# Fitting an antibody to a Bacillota carbohydrate-binding protein

The site on this carbohydrate-binding protein from Bacillota mixes aromatic and aliphatic side chains with charged groups and exposed backbone, mostly on β-strands. A binder has to cover the oily surfaces without depriving the polar groups of partners.

Target sequence: MTDLPFAEGDYQHGPDSGIRVSPVPVTKGEELEIKYNGLLAQSGADAVFLHYGFGPGNWRGVREVPMRKTDDGQWTARVYADGSGRFSFCFRDSLYNWDNNSGKNWSYLIHGSDERQH

Starting antibody Fv: VH: QVQLVQSGAEVKKPGASVKVSCKASGYTFTNHSINWMRQAPGQGLEWMGWIHPYDALTKYADKFQGRVTFTLDTSISTAYMELSRLRSDDTAVYYCAREEYYRGGFGYWGQGTLVTVSS VL: DVVMTQSPLSLPVTLGQPASISCRSSQSLLHSQGNTMLHWYLQKPGQSPQLLIYKVSDRASGVPDRFSGSGSGTDFTLKISRVEAEDVGVYYCMQQFKYPLTFGQGTKLEIK

Computed backbone of the complex, before any changes:
């Protein structure tokens, strides 16, 4: 499957993962909201961290940010799509239990870049 | 050239409070949690908790809950630990350390701040 | 709390000889994903602790290959293949598996 064309919910995993990214399509330089209600949330994690970078391949500019628990029990973070290629991410708690989509992670193509597609 | 520089030694009386600073340089301050440890004279290391500078999220060890407060001044890349209602057994060297994201563990430590609590 | 127990507490060693330090946890540190957050630190005399080994066996940047870590579950070992004068200090294991994070009580390595 190619990285093009971009579509909402276009990520590599099996059945529903409990994640949501908005807005889609992902646009370079814009703020994204990541919502998470996956394995760590369902296990009652006290803290969840968004682990993200810019792929494909080895991720560039890797960062981690704490997520905030919302009133509906989901976890959210706001970050900027300040790179090119694919916005790539997974999650961990503060004790390094990971939800990385069984090793596949999640990613969305970043649109509106002057850089060549990746 | 990641560096954590702590404030100088302090002498306090029981019942007082102390505030130790930890100024970070050589990296993006908001990318890593700052953990606080202490080491009583001749003793081992004790973890006190962490603060994440991205949004000031904290975790306190239960032993210190209610007595310790972590704060930040992100404009000068500085973390603070304040310990209140000091007792003589709070005499220790206090360390800040940067957590290494992804790998875990504490890769960079401040030089330590001796806090002496004596009557 | 997860109790980390080190052995020996005092370790006199002849220069150039191997050294071995044991760390035992009161409960298994194995995650369901096989990840083990067990770290080793060295505190040289008059200095802050420094990270030697993270995740059981991975050497931190700048750490000589004479240092190696191994173990699983509840039993972990730090080995120094040939002790040098600069290796003097107190060695601590630390678990990052359950709160509160806990250190072993330390092993003081000295040159005979």
């Amino acid at each position: 499957m190619t990285d093009l064309p971009f579509a909402e919910g276009d990520y590599q995993h099996g059945p529903d993962s409990g994640i949501r990214v908005s807005p889609v399509p992902v646009t370079k330089g814009e703020e994204l909201e990541i919502k998470y209600n996956g394995l760590l949330a369902q296990s009652g994690a006290d803290a969840v961290f968004l682990h993200y970078g810019f792929g494909p391949g080895n991720w560039r500019g890797v960062r981690e940010v704490p997520m905030r628990k919302t009133d509906d029990g989901q976890w959210t973070a706001r970050v900027y799509a300040d790179g090119s290629g694919r916005f790539s991410f997974c999650f961990r708690d503060s004790l390094y239990n990971w939800d990385n989509n069984s090793g596949k992670n999640w990613s969305y193509l970043i649109h509106g870049s002057d850089e060549r597609q990746h | 050239q990641v560096q954590l520089v702590q404030s100088g030694a302090e002498v306090k009386k029981p019942g007082a409070s102390v505030k130790v600073s930890c100024k970070a340089s050589g990296y993006t301050f908001t990318n890593h949690s700052i953990n606080w440890m202490r080491q009583a004279p001749g003793q081992g290391l004790e973890w006190m908790g962490w603060i994440h500078p991205y949004d000031a999220l904290t975790k306190y060890a239960d032993k210190f809950q209610g007595r310790v407060t972590f704060t930040l001044d992100t404009s000068i890349s500085t973390a603070y630990m304040e310990l209140s209602r000091l007792r003589s057994d709070d005499t220790a060297v206090y360390y800040c350390a940067r957590e290494e994201y992804y790998r875990g563990g504490f890769g960079y430590w401040g030089q330590g701040t001796l806090v002496t609590v004596s009557s | 709390d997860v109790v980390m127990t080190q052995s020996p507490l005092s370790l006199p060693v002849t220069l150039g000889q191997p050294a071995s330090i044991s760390c035992r946890s009161s409960q298994s540190l194995l995650h369901s994903q096989g990840n083990t957050m067990l770290h080793w630190y060295l505190q040289k005399p008059g200095q802050s602790p420094q990270l030697l080994i993270y995740k059981v066996s991975d050497r931190a940047s700048g750490v000589p290959d004479r240092f190696s870590g191994s173990g699983s579950g509840t039993d972990f070992t730090l080995k120094i293949s040939r002790v040098e004068a600069e290796d003097v200090g107190v060695y601590y294991c630390m678990q990052q598996f359950k709160y509160p994070l806990t250190f072993g009580q330390g092993t003081k390595l000295e040159i005979k």

Binder residues carry H: for the heavy chain or L: for the light chain, and target residues have no prefix. Numbering is sequential along each chain. All structures and binding effects here are computed, not measured. Each variant is built on and compared with the template, the best design so far.

## 1. H:E99→N and H:Y101→E

How do H:E99→N and H:Y101→E together change binding?

Prediction: They erode it severely.

In the template, H:E99 lies against Y96 and hydrogen-bonds to it, while H:Y101 touches E64 and bonds to the V62 backbone. The variant cannot be placed reliably on the target. A new carboxylate near E64 may be repelled, but the two substitutions cannot be judged separately.

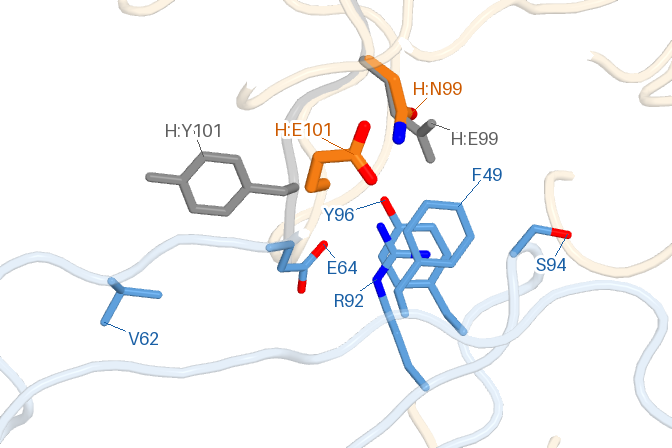
H:Y101→E and H:E99→N are overlaid on the template's pose near V62, E64 and Y96, with old side chains gray, new ones orange and target residues blue. Dashes in these pictures mark polar contacts in a single prediction; a bond that most other predictions lack is treated as absent in the text.

## 2. L:Q33→H and L:Q96→N

Is pairing L:Q33→H with L:Q96→N likely to improve, impair or maintain binding?

Prediction: It likely impairs binding greatly.

L:Q33 hydrogen-bonds to the W98 backbone, and L:Q96 rests against the target's Y96. Altering the shape and reach of these glutamines could disrupt either contact, though no dependable structure of the new complex emerges.

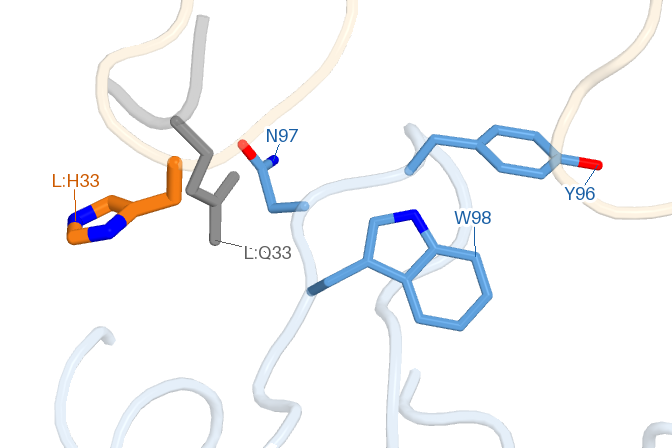
L:Q33→H is overlaid on the template's pose beside Y96, N97 and W98.

## 3. H:N31→D

Does H:N31→D make the binder stick better?

Prediction: No, binding stays roughly where it was.

In the first heavy-chain loop, CDR-H1, H:N31 only grazes E64, whereas aspartate forms a salt bridge with R63. The cost of pulling water away from the charges may cancel their attraction. The template keeps asparagine.

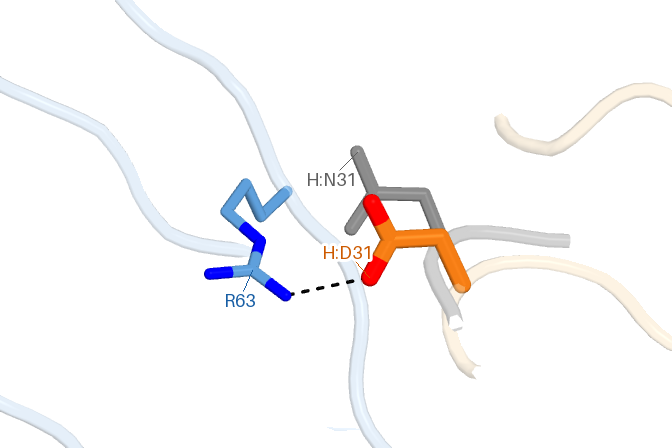
H:N31→D is shown with R63.

## 4. H:H52→F

Would the H:H52→F variant bind less well than the template?

Prediction: No, about as well.

Either ring at this CDR-H2 position sits against F49 and P66, so phenylalanine finds no new partner. Elsewhere, H:Y101 loses its hydrogen bond to the V62 backbone. The starting design remains the template.

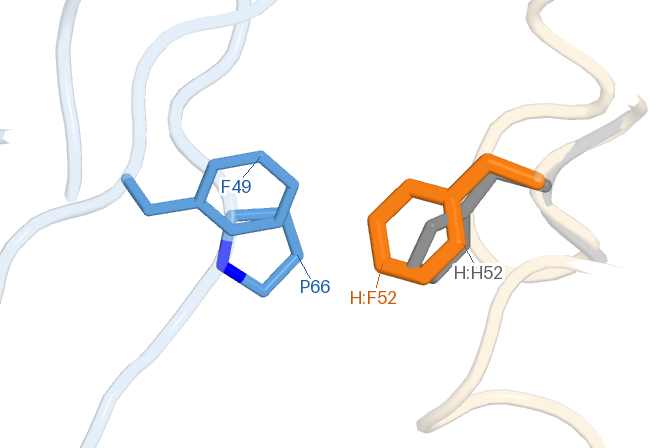
H:H52→F is shown beside F49 and P66, with the old binder overlaid on the new pose.

## 5. H:H52→L

What does H:H52→L do to binding?

Prediction: It boosts binding, and this variant becomes the template.

Leucine keeps the contacts with F49 and P66. Nearby, H:L57 now meets A47 and W75, and H:Y54 trades V65 for R68, although the bond from H:Y101 to V62 is lost. Since phenylalanine brings no gain, hydrophobicity alone seems insufficient. Leucine's branched shape may let the loop settle more closely.

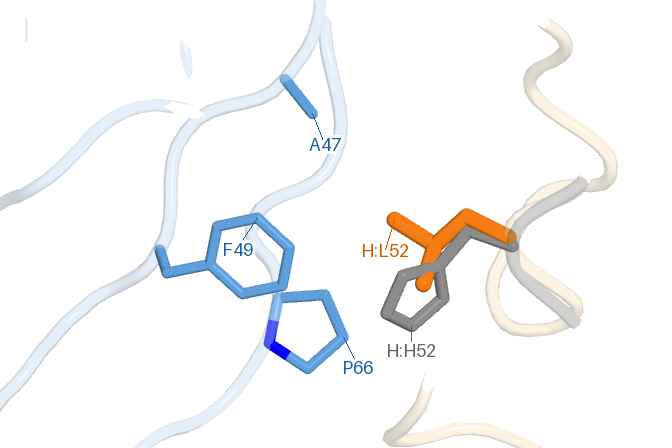
H:H52→L is shown beside A47, F49 and P66, with the old binder overlaid on the new pose.

## 6. H:R103→M and L:Q33→L

Should H:R103→M with L:Q33→L strengthen, weaken or preserve binding?

Prediction: The pair should weaken it sharply.

H:R103 only brushes Y96, but L:Q33 both lies against W98 and bonds to its backbone. The variant has no trustworthy placement. Leucine's side chain cannot hydrogen-bond, which is a plausible cause, though the methionine may contribute.

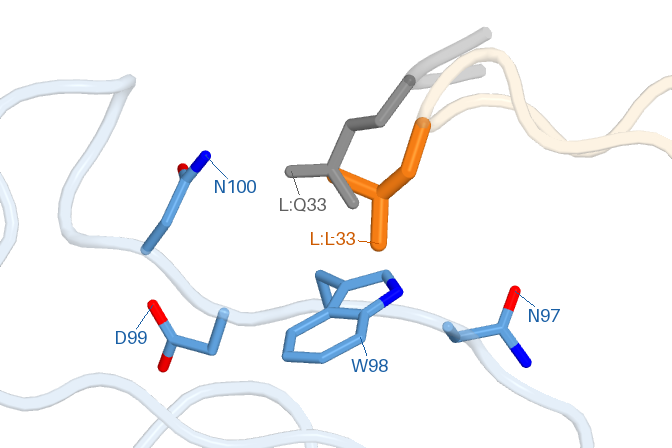
L:Q33→L is overlaid on the template's pose near N97, W98 and D99.

## 7. H:E99→F and H:Y102→G

Do H:E99→F and H:Y102→G give a firmer hold on the target?

Prediction: No, they make binding much worse.

Within CDR-H3, H:E99 hydrogen-bonds to Y96, while H:Y102 touches H51 and bonds through its backbone to E64. Phenylalanine lacks the polar tip, and glycine removes a ring and adds flexibility. Either could explain why the model finds no convincing complex.

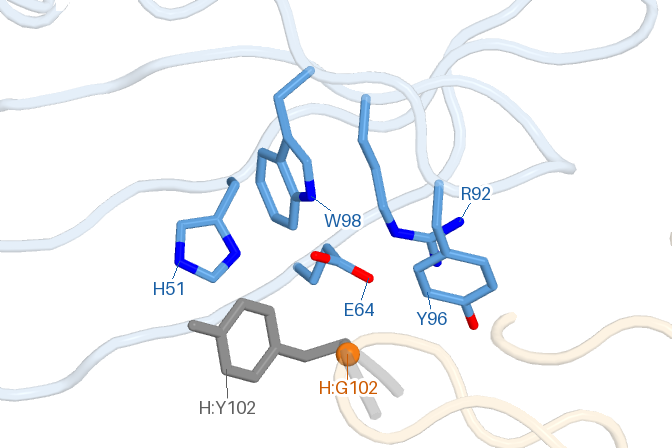
H:Y102→G is overlaid on the template's pose near H51, E64 and W98.

## 8. H:Y101→R and L:Q33→N

Would a variant with H:Y101→R and L:Q33→N bind less well than the template?

Prediction: Yes, far less well.

H:Y101 leans on E64, and L:Q33 engages W98. Arginine might in principle pair with E64, but the variant's position is too uncertain to show new contacts, and this pair alone cannot identify the cause.

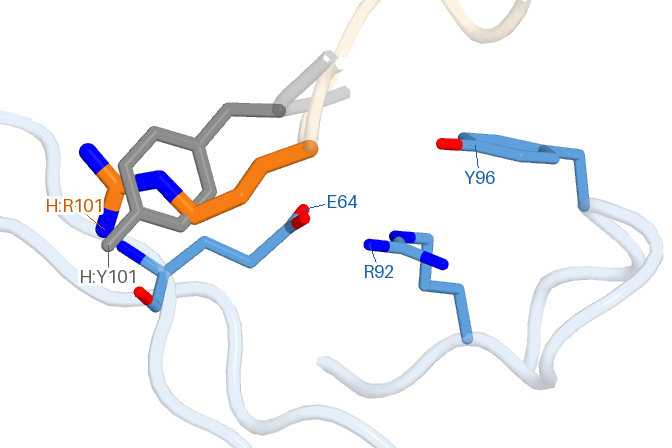
H:Y101→R is overlaid on the template's pose near E64, R92 and Y96.

## 9. L:Q33→N

How does L:Q33→N alone change binding?

Prediction: It erodes binding severely.

Again no reliable complex results. Asparagine keeps the amide but is one methylene shorter, so it probably cannot reach the W98 backbone. This substitution could account for the loss in variant 8, leaving the arginine's effect unknown. A need for glutamine's length and amide also fits variants 2 and 6.

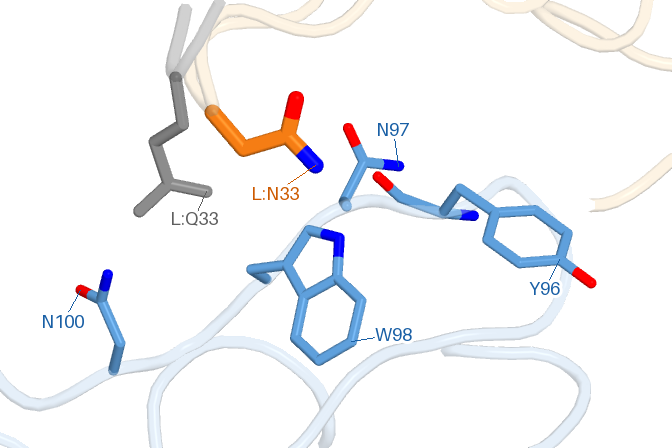
L:Q33→N is overlaid on the template's pose near Y96, N97 and W98.

## 10. H:E100→L

Is H:E100→L likely to improve, impair or maintain binding?

Prediction: It likely impairs binding greatly.

H:E100 hydrogen-bonds to Y96 through its own backbone, which leucine shares, yet the variant cannot be positioned with confidence. The contacts do not explain this. Perhaps glutamate supports the shape of CDR-H3.

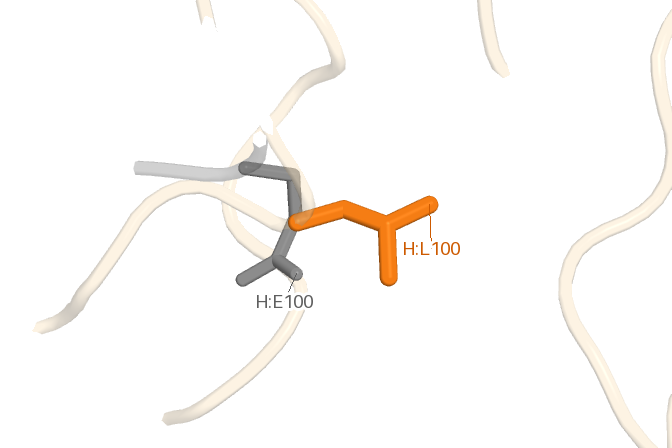
H:E100→L is overlaid on the template's pose, with no target residue close enough to draw.

## 11. H:L57→D and H:Y102→D

Does the binder stick better with H:L57→D and H:Y102→D?

Prediction: No, it binds far worse.

H:L57 nestles against A47 and W75, whereas aspartate merely skims D46 and A47. H:D102 keeps the backbone bond to E64 but gives up H51 and brings a negative charge close to E64. H:L52 also loses F49. Lost nonpolar contact and repulsion probably both matter, in unknown shares.

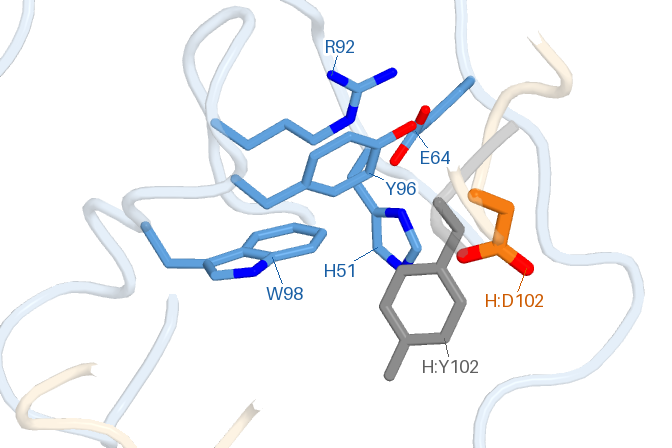
H:Y102→D is shown with H51, E64, R92 and W98.

## 12. H:L52→V and L:H31→L

Would combining H:L52→V and L:H31→L leave binding weaker than the template's?

Prediction: Yes, much weaker.

H:L52 contacts F49 and P66, while L:H31 in CDR-L1 hydrogen-bonds to N97 and the L95 backbone. Valine has less reach, and leucine cannot replace histidine's polar bonds. Without a credible placement, either remains a possible cause.

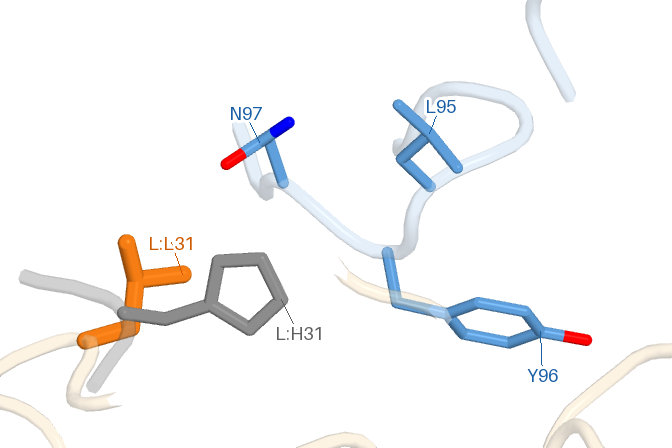
L:H31→L is overlaid on the template's pose near L95, Y96 and N97.

## 13. H:Y101→L and L:H31→N

What do H:Y101→L and L:H31→N together do to binding?

Prediction: They boost it, and both enter the template.

H:L101 retains tyrosine's contact with E64 and adds F49, a suitable partner for an aliphatic side chain. L:N31 bonds to the Y96 backbone in place of histidine's bonds to L95 and N97. Elsewhere, H:W50 loses A47. Better coverage of F49, the relocated hydrogen bond or both may underlie the gain, since neither substitution is tested alone.

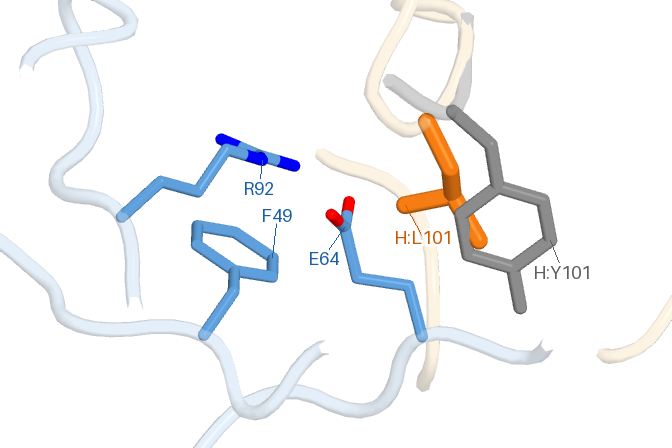
H:Y101→L is shown with F49, E64 and R92.

## 14. H:Y54→F

Should H:Y54→F strengthen, weaken or preserve binding?

Prediction: It should roughly preserve binding, and the template is unchanged.

Both rings lie along P66, M67 and R68, which suggests that the tyrosine hydroxyl adds little at this CDR-H2 position.

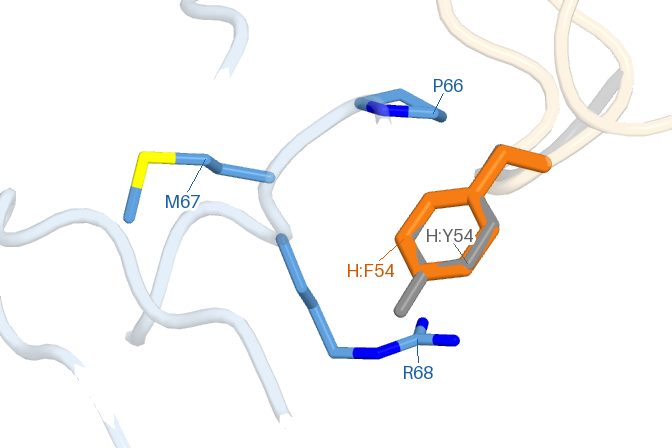
H:Y54→F is shown with P66, M67 and R68.

## 15. H:Y54→L

Does H:Y54→L make the binder stick better?

Prediction: Yes, it improves binding and is carried forward.

Leucine keeps the contacts with P66, M67 and R68, and its backbone gains a hydrogen bond to R68, although H:L57 loses A47. A side chain smaller than either ring may let the main chain approach the target.

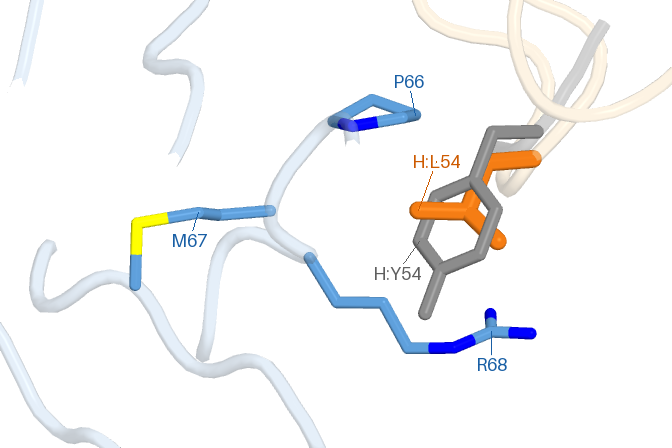
H:Y54→L is shown with P66, M67 and R68.

## The resulting design

Variant 15 is the best overall, carrying H:H52→L, H:Y54→L, H:Y101→L and L:H31→N. It is predicted to bind far better than the starting design, and its interface is modelled with confidence.

Final sequence: VH: QVQLVQSGAEVKKPGASVKVSCKASGYTFTNHSINWMRQAPGQGLEWMGWILPLDALTKYADKFQGRVTFTLDTSISTAYMELSRLRSDDTAVYYCAREELYRGGFGYWGQGTLVTVSS VL: DVVMTQSPLSLPVTLGQPASISCRSSQSLLNSQGNTMLHWYLQKPGQSPQLLIYKVSDRASGVPDRFSGSGSGTDFTLKISRVEAEDVGVYYCMQQFKYPLTFGQGTKLEIK

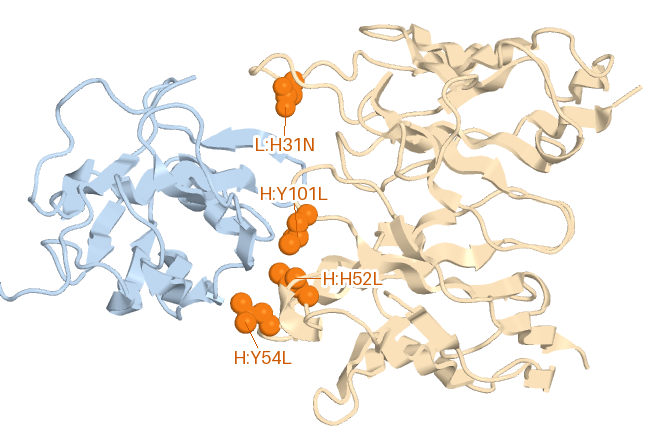
The whole final complex is shown with the target pale blue, the binder pale orange and side chains that differ from the start as orange spheres.

## What this target wants from a binder

Around F49 and the P66–R68 stretch, the predictions favor leucine over aromatic rings at H:52 and H:54. Leucine also suits H:101, at least alongside asparagine at L:31. H:L57 against W75 and H:Y102 against H51 and W98 extend this nonpolar contact. H:W50 beside A47 and the H:K59 salt bridge to D46 also belong to the modelled interface, though neither is varied.

Around Y96 and W98, the predictions favor well-placed polar groups: glutamine at L:33 most clearly, and probably glutamate at H:99 and a hydrogen-bonding side chain at L:31. They also favor keeping H:E100, even though its contact runs through the backbone.

The clearest things to avoid are shortening L:Q33 and putting leucine at H:100. Paired substitutions also argue, less directly, against acidic side chains near E64 or at H:57, and against removing the H:Y102 ring.